Scientist: The target is a phosphohydrolase from Flavobacteriales, possibly a single domain of it: MKFSAAKTYILRMLKRELPPNLHYHGLHHTWDVFNSAKIIAKKEGLNDTKTKLLLTATLYHDSGYILTYSDNETVAIGLVEDILPSFGYDPAQIEIISNIILSTKKGVEPKNKLEFIMSDADHDYFGRSDYHVIADSLQRELTEYNIPMTEKQWTETQLDYLENQHRYYTQSSIDMREEKKNKNIQELKNKLLKL

The starting design is an 82-residue minibinder: DDDDDDEDVDTLIDKLIKRFADDPEIQRELKKLQKKYRRNGGDNSKLKKIGLAIIQLLYNGADLDDDDVDDIRHFREKIFDN

Folding the sequences together gives this model.
């Protein structure tokens, strides 16, 4: 695996080709997920090979937003299959990376440690103090992609996702993020009472 | 030693401006955002929005090494983790 070359390639592609109205799914989100996955992978004791597979998946997971807003994960998997062979990734490695990306799709349950770490990295901000500002950027993006919500509807959508759909899978992410996630939930409930 | 000075957000922005002296457009935008930061020093909501704008400017527009990524993470913590 020529990981550094594959990383440089996709970061340049995302910088050049991502639509400018992706206020949430921009290159900064790809960096956030990559950085979070690197921290979690280290705390979980991942070996170098598995870390490179995971970090490759984080870098490519939102690449489908170049072409489509809906079902972007399928497009991202297509890009992984088209691009990664030229960087020395074999078919088994590409399958692992594709399954990690697929596990980020709504309604797909992560099934193994790499997919658990990916899910926790993709949702790391749920247990951080920048949650509300990042969530506001997602509402703005959804409005631009023809999914507008009132402030009340958006607050209800966030609470439903945080309480009923999301959980942290790794003990590392639970230790780092669960307490602040619960505080963020309470802040949203308080906000909802005033709406 | 510099870690003791990193608690001041304005000082962290100065360090970023110096770091990107070789990128005039990034440096110019950082200076504009620092000026906004200084003008809004009583409005925590505006300061958080300015902080996010700095973070996004760097990730979306700058060529970053690992030390830069660590500096941005520390900056994010300073803005949001108080």
């Amino acid at each position: 695996m020529k990981f550094s070359a594959a990383k440089t390639y996709i970061l340049r592609m995302l910088k050049r080709e991502l639509p400018p109205n992706l206020h949430y799914h921009g290159l900064h989100h790809t960096w956030d997920v990559f950085n979070s996955a690197k921290i979690i992978a280290k705390k979980e004791g991942l070996n170098d090979t598995k870390t490179k597979l995971l970090l490759t998946a984080t870098l490519y997971h939102d690449s489908g937003y170049i072409l489509t807003y809906s079902d972007n994960e399928t497009v991202a998997i297509g890009l992984v299959e088209d691009i990664l062979p030229s960087f020395g990734y074999d078919p088994a490695q590409i399958e692992i990376i594709s399954n990690i990306i697929l596990s980020t799709k709504k309604g797909v349950e992560p099934k193994n440690k790499l997919e658990f770490i990916m899910s926790d990295a993709d949702h790391d901000y749920f247990g951080r103090s920048d949650y509300h500002v990042i969530a506001d950027s997602l509402q703005r993006e959804l409005t631009e992609y023809n999914i507008p919500m009132t402030e009340k509807q958006w607050t209800e959508t966030q609470l439903d996702y945080l309480e009923n759909q999301h959980r942290y899978y790794t003990q590392s992410s639970i230790d780092m993020r669960e307490e602040k996630k619960n505080k963020n939930i309470q802040e949203l409930k308080n906000k909802l009472l005033k709406l | 030693d510099d870690d003791d000075d990193d608690e001041d957000v304005d000082t962290l922005i100065d360090k970023l401006i110096k770091r990107f002296a070789d990128d005039p457009e990034i440096q110019r935008e950082l200076k504009k955002l620092q000026k906004k930061y200084r003008r809004n020093g009583g409005d925590n909501s505006k300061l958080k929005k300015i902080g996010l704008a700095i973070i996004q400017l760097l990730y979306n527009g700058a060529d970053l090494d690992d030390d830069d990524v660590d500096d941005i993470r520390h900056f994010r913590e300073k803005i949001f983790d108080n």

Where does it sit?

Colleague: Its fourth and fifth helices cover two target patches. Binder Q56, Y59, N60 and V69 gather around target L27, H28, W31 and N35, while binder L52, R76, F80 and D81 face target S129, D130 and V133. The structures are all computed, so every effect on binding is a prediction rather than a measurement.

Scientist: Each step modifies the best design so far. What do the binder substitutions N60L, D66E and V69I do?

Colleague: They are predicted to be deleterious. N60, in helix 4, hydrogen-bonds to target H28 and the backbone of L27 and H28, which leucine's side chain cannot do. E66 gains a salt bridge to target K38 and I69 still touches target W31, so the lost amide is the likeliest cause.

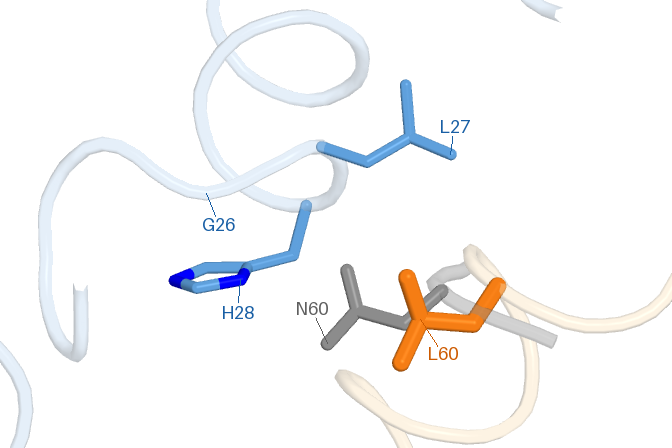
N60L is shown with the old side chain gray, the new one orange, and target G26, L27 and H28 blue. Here and below, any dashes link polar atoms that lie close in one sampled model; a bond that most other predictions lack is treated as absent in the text.

Scientist: What about D5E, Q56N and E77H?

Colleague: That gives a better predicted binder, and all three carry forward. The contacts don't explain why: either amide at 56 rests against target H28, and positions 5 and 77 make no lasting contact.

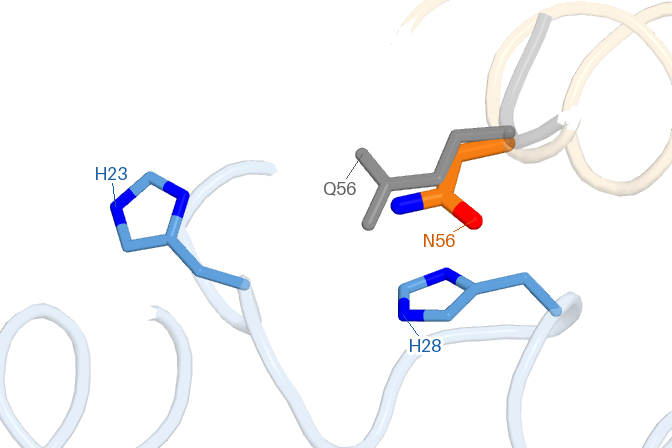
Q56N is shown beside target H23 and H28.

Scientist: And K49N, Y59W and R76Q?

Colleague: They are predicted to be strongly deleterious. Tryptophan keeps Y59's packing against target H28 and W31 but loses the hydrogen bond to target N35. Binder N60 also loses its hydrogen bonds, perhaps displaced by the larger ring. In helix 5, Q76 replaces a salt bridge to target D130 with a hydrogen bond, so the blame may be shared.

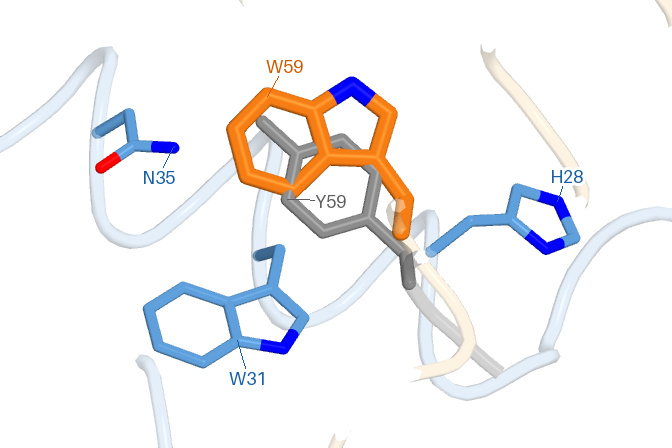
Y59W is shown with target H28, W31 and N35.

Scientist: How do Y59E, L64A and R76L fare?

Colleague: The result is a much poorer predicted binder, with no reliable placement on the target. Replacing the ring against target H28 and W31 with an acid, while removing the charge paired with target D130, plausibly undermines both patches.

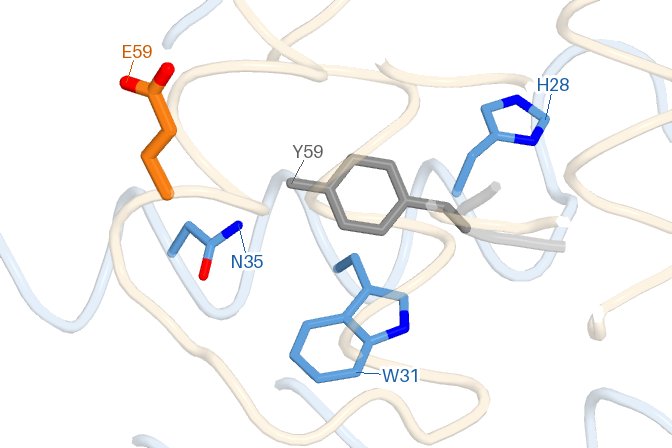
Y59E is overlaid on the earlier design's pose, with target H28, W31 and N35.

Scientist: What happens with K48F, Y59L and F80S?

Colleague: This step is also predicted to be strongly deleterious, and the binder's position is uncertain. It removes Y59's ring and that of F80, which lay against target S129, D130 and V133. Either loss could matter.

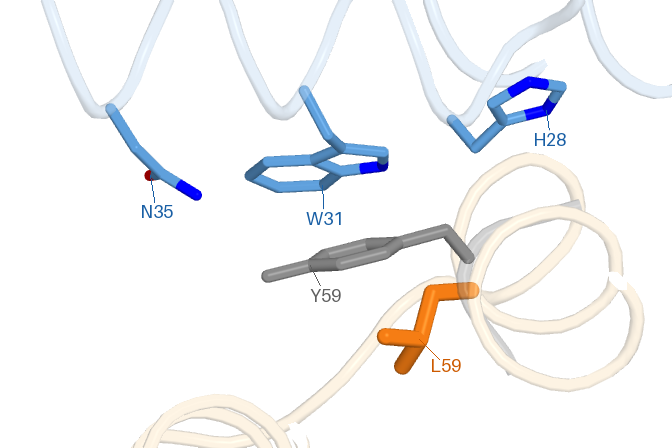
Y59L is superimposed on the earlier pose, beside target H28, W31 and N35.

Scientist: And K48Y, N60T and D63W?

Colleague: They make a far poorer predicted binder, again without a trustworthy pose. Threonine may be too short to reproduce N60's hydrogen bonds, and tryptophan cannot keep the salt bridge from loop residue D63 to target K15.

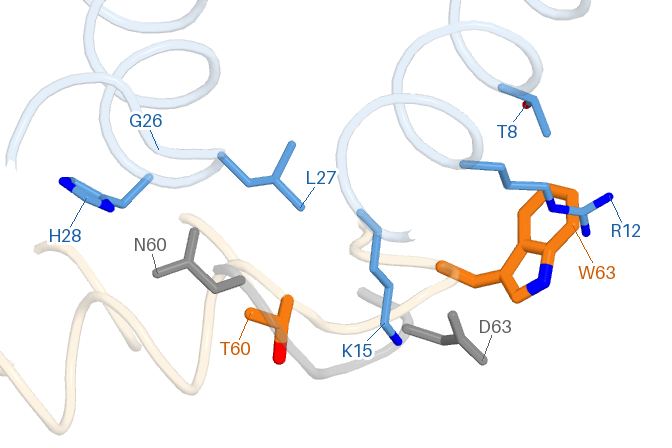
N60T and D63W appear with target T8, R12, K15, G26, L27 and H28.

Scientist: What does L52Y do alone?

Colleague: It is predicted to be beneficial and joins the best design so far. Leucine at this helix 4 position touches target V133, whereas tyrosine reaches I134 too. Covering more hydrophobic surface apparently outweighs the lost hydrogen bonds from Y59 to target N35 and from N60 to target H28's backbone.

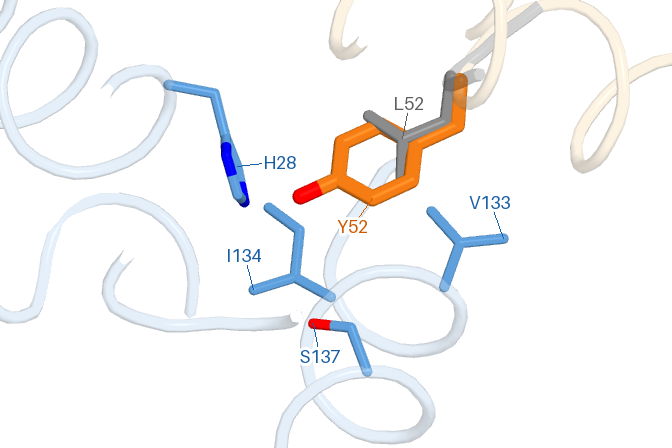
L52Y is shown among target H28, V133, I134 and S137.

Scientist: How about K46E, N60E and V69I?

Colleague: That is a poorer predicted binder, and it sits differently. E60 only grazes target K15 and W31, I69 moves from target W31 to N35, and position 46 stays out of contact. Glutamate's side chain cannot donate hydrogen bonds as asparagine's does, which may explain the lost hold on target L27 and H28.

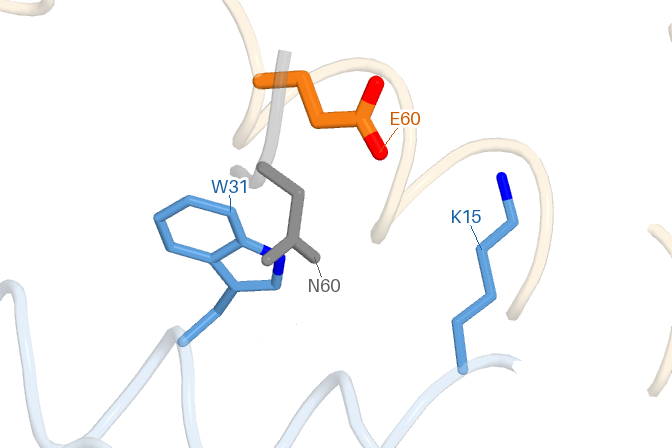
N60E appears with target K15 and W31, the old binder overlaid on the new pose.

Scientist: What comes of V69A, R76F and F80Y?

Colleague: They are predicted to be strongly deleterious. With these helix 5 substitutions, the binder adopts another pose. A69 loses target W31, F76 lies against target H28 instead of pairing with D130, and Y80 leaves its patch for target H23. The new contacts evidently fail to replace the old.

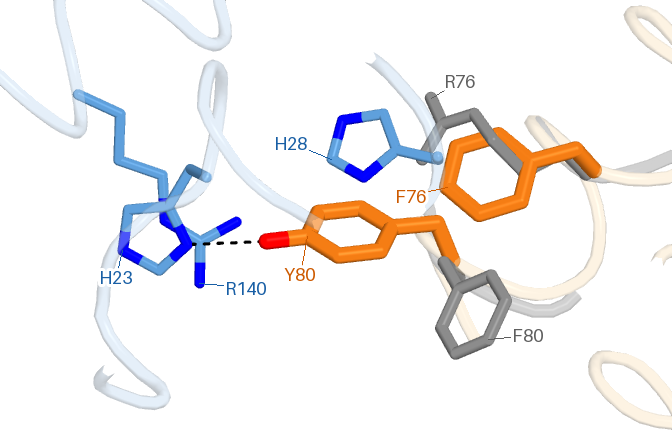
F80Y and R76F appear with target H23, H28 and R140, the old binder superimposed on the new pose.

Scientist: And V9P, G41A and N56Q?

Colleague: This is a better predicted binder and becomes the best design so far. The restored glutamine still touches target H28 and now hydrogen-bonds to target H23's backbone, while positions 9 and 41 remain off the interface. Its extra reach may help, but the reverse substitution also belonged to a beneficial step, so neither amide is clearly superior.

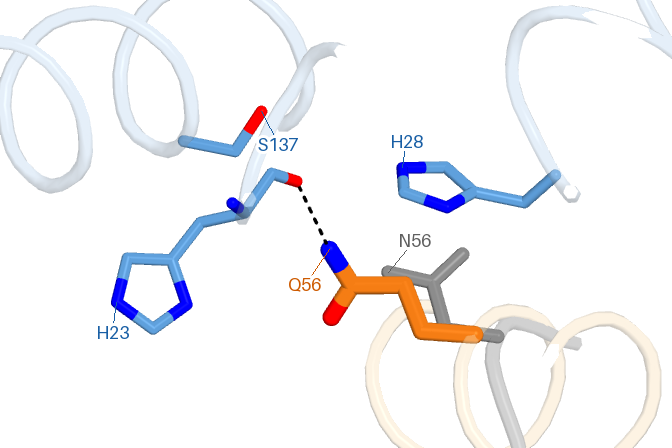
N56Q is shown with target H23, H28 and S137.

Scientist: What about Y59M, N60Q and R73Q?

Colleague: They are predicted to be deleterious. Methionine preserves packing against target H28 and W31, but Q60 loses asparagine's hydrogen bonds, suggesting that the amide's reach matters. Q73, in helix 5, loosens the contact with target N35, and binder D63 loses its salt bridge to target K15.

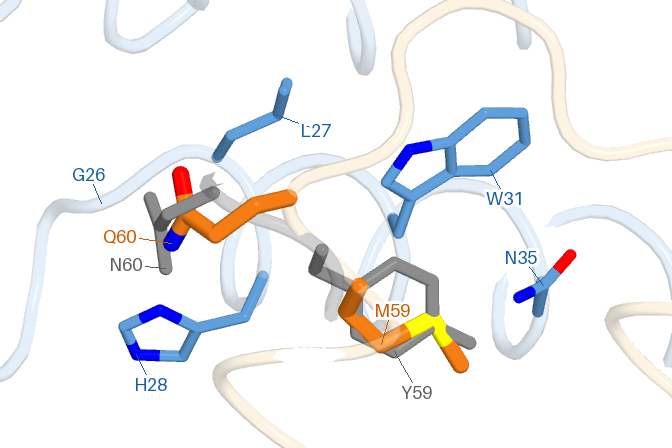
Y59M and N60Q are shown near target G26, L27, H28, W31 and N35.

Scientist: How do R38S, Y52F and V69I compare?

Colleague: They are predicted to be neutral and aren't kept. F52 still covers target V133 and I134 and adds H28, suggesting that tyrosine's hydroxyl is dispensable. I69 retains target W31, and binder position 38 makes no steady contact. Isoleucine's apparent tolerance here points toward position 60 in the earlier steps containing V69I.

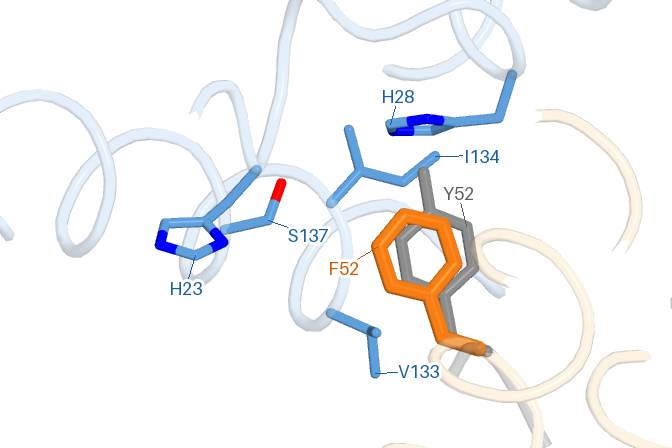
Y52F appears with target H23, H28, V133, I134 and S137.

Scientist: And K48F, K49V and N60W?

Colleague: They give a much poorer predicted binder. W60 lies against target L18, G26 and L27 and still hydrogen-bonds to H28, but the bond to L27's backbone disappears and the binder shifts. Both lysines only skimmed target V133, so tryptophan's bulk is a reasonable suspect.

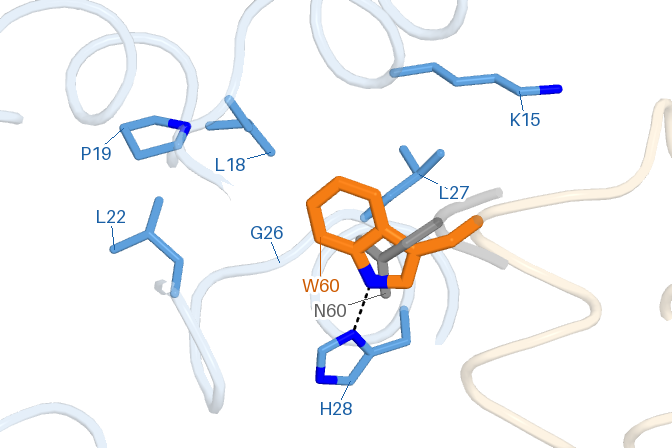
N60W is shown among target K15, L18, P19, L22, G26, L27 and H28.

Scientist: What do K49R, R76E and F80L do?

Colleague: They are predicted to be strongly deleterious. R76 paired with target D130 despite the nearby positive charge of target R128, whereas E76 faces probable repulsion from target D32 and D130. L80 keeps only the packing against target D130, and binder D81 loses its hydrogen bond to target S129.

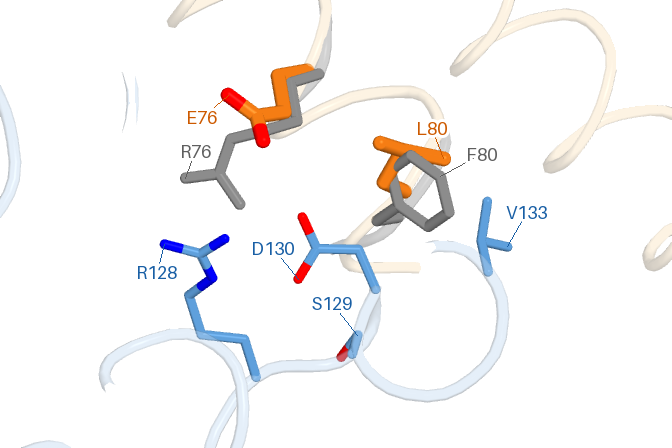
F80L and R76E appear beside target R128, S129, D130 and V133.

Scientist: And F80S by itself?

Colleague: That alone makes a far poorer predicted binder. Its backbone still hydrogen-bonds to target S129, but the ring's packing across target S129, D130 and V133 is gone, as is binder D81's hydrogen bond. The ring probably anchors this end of helix 5.

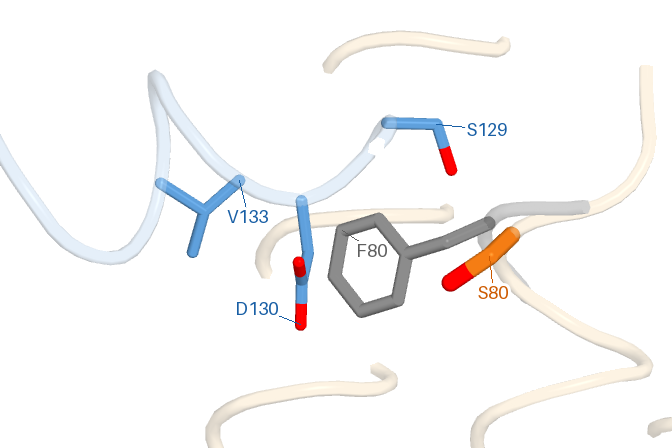
F80S is shown with target S129, D130 and V133.

Scientist: What about Y52H, N60F and R73M?

Colleague: The step is predicted to be deleterious. The smaller, more polar H52 keeps target V133 but loses I134. F60 gives up the hydrogen bonds to target L27 and H28 for contact with K15, while M73 still touches target N35. Binder Y59 regains its hydrogen bond to that asparagine, apparently without making up the difference.

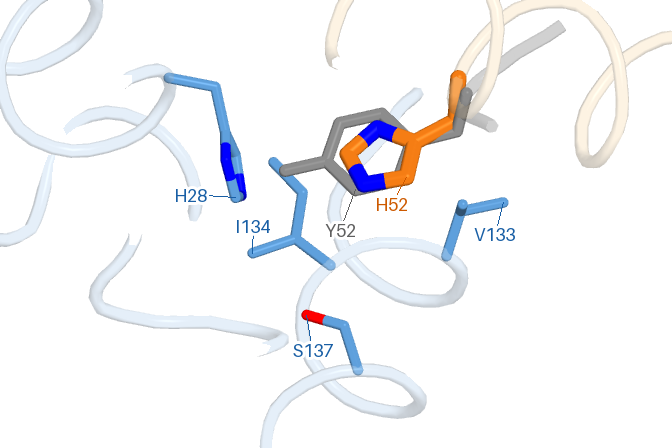
Y52H appears with target H28, V133, I134 and S137.

Scientist: And A53Q?

Colleague: It is predicted to be neutral and isn't carried forward. Although it lies in helix 4, neither side chain steadily contacts the target.

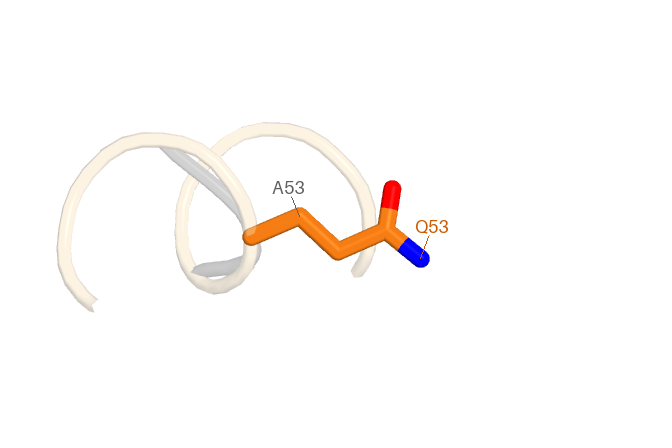
A53Q is shown with no target residue near enough to draw.

Scientist: Which design is best overall?

Colleague: The one carrying D5E, V9P, G41A, L52Y and E77H, with Q56 restored. It is a far better predicted binder than the start and has a confidently modelled interface. Only L52Y's benefit is isolated. Its sequence is: DDDDEDEDPDTLIDKLIKRFADDPEIQRELKKLQKKYRRNAGDNSKLKKIGYAIIQLLYNGADLDDDDVDDIRHFRHKIFDN

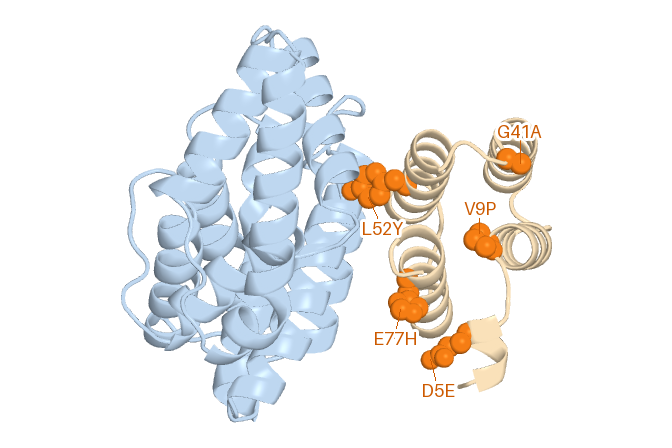
The final complex shows the target in pale blue and the binder in pale orange, with side chains that differ from the start as orange spheres.

Scientist: So what does this target want from a binder?

Colleague: Around target V133, the predictions favor aromatic packing: tyrosine or phenylalanine at binder position 52, reaching target I134, and phenylalanine at 80. Those positions have the most direct evidence. Combined substitutions suggest keeping N60's short amide against target L27 and H28, Y59's ring against target H28 and W31, and R76's positive charge opposite target D130. Supporting binder contacts come from an amide at 56, valine or isoleucine at 69, and the loop acids D63 and D81. The predictions disfavor shrinking F80 and, less certainly, replacing N60 or Y59 or removing R76's positive charge.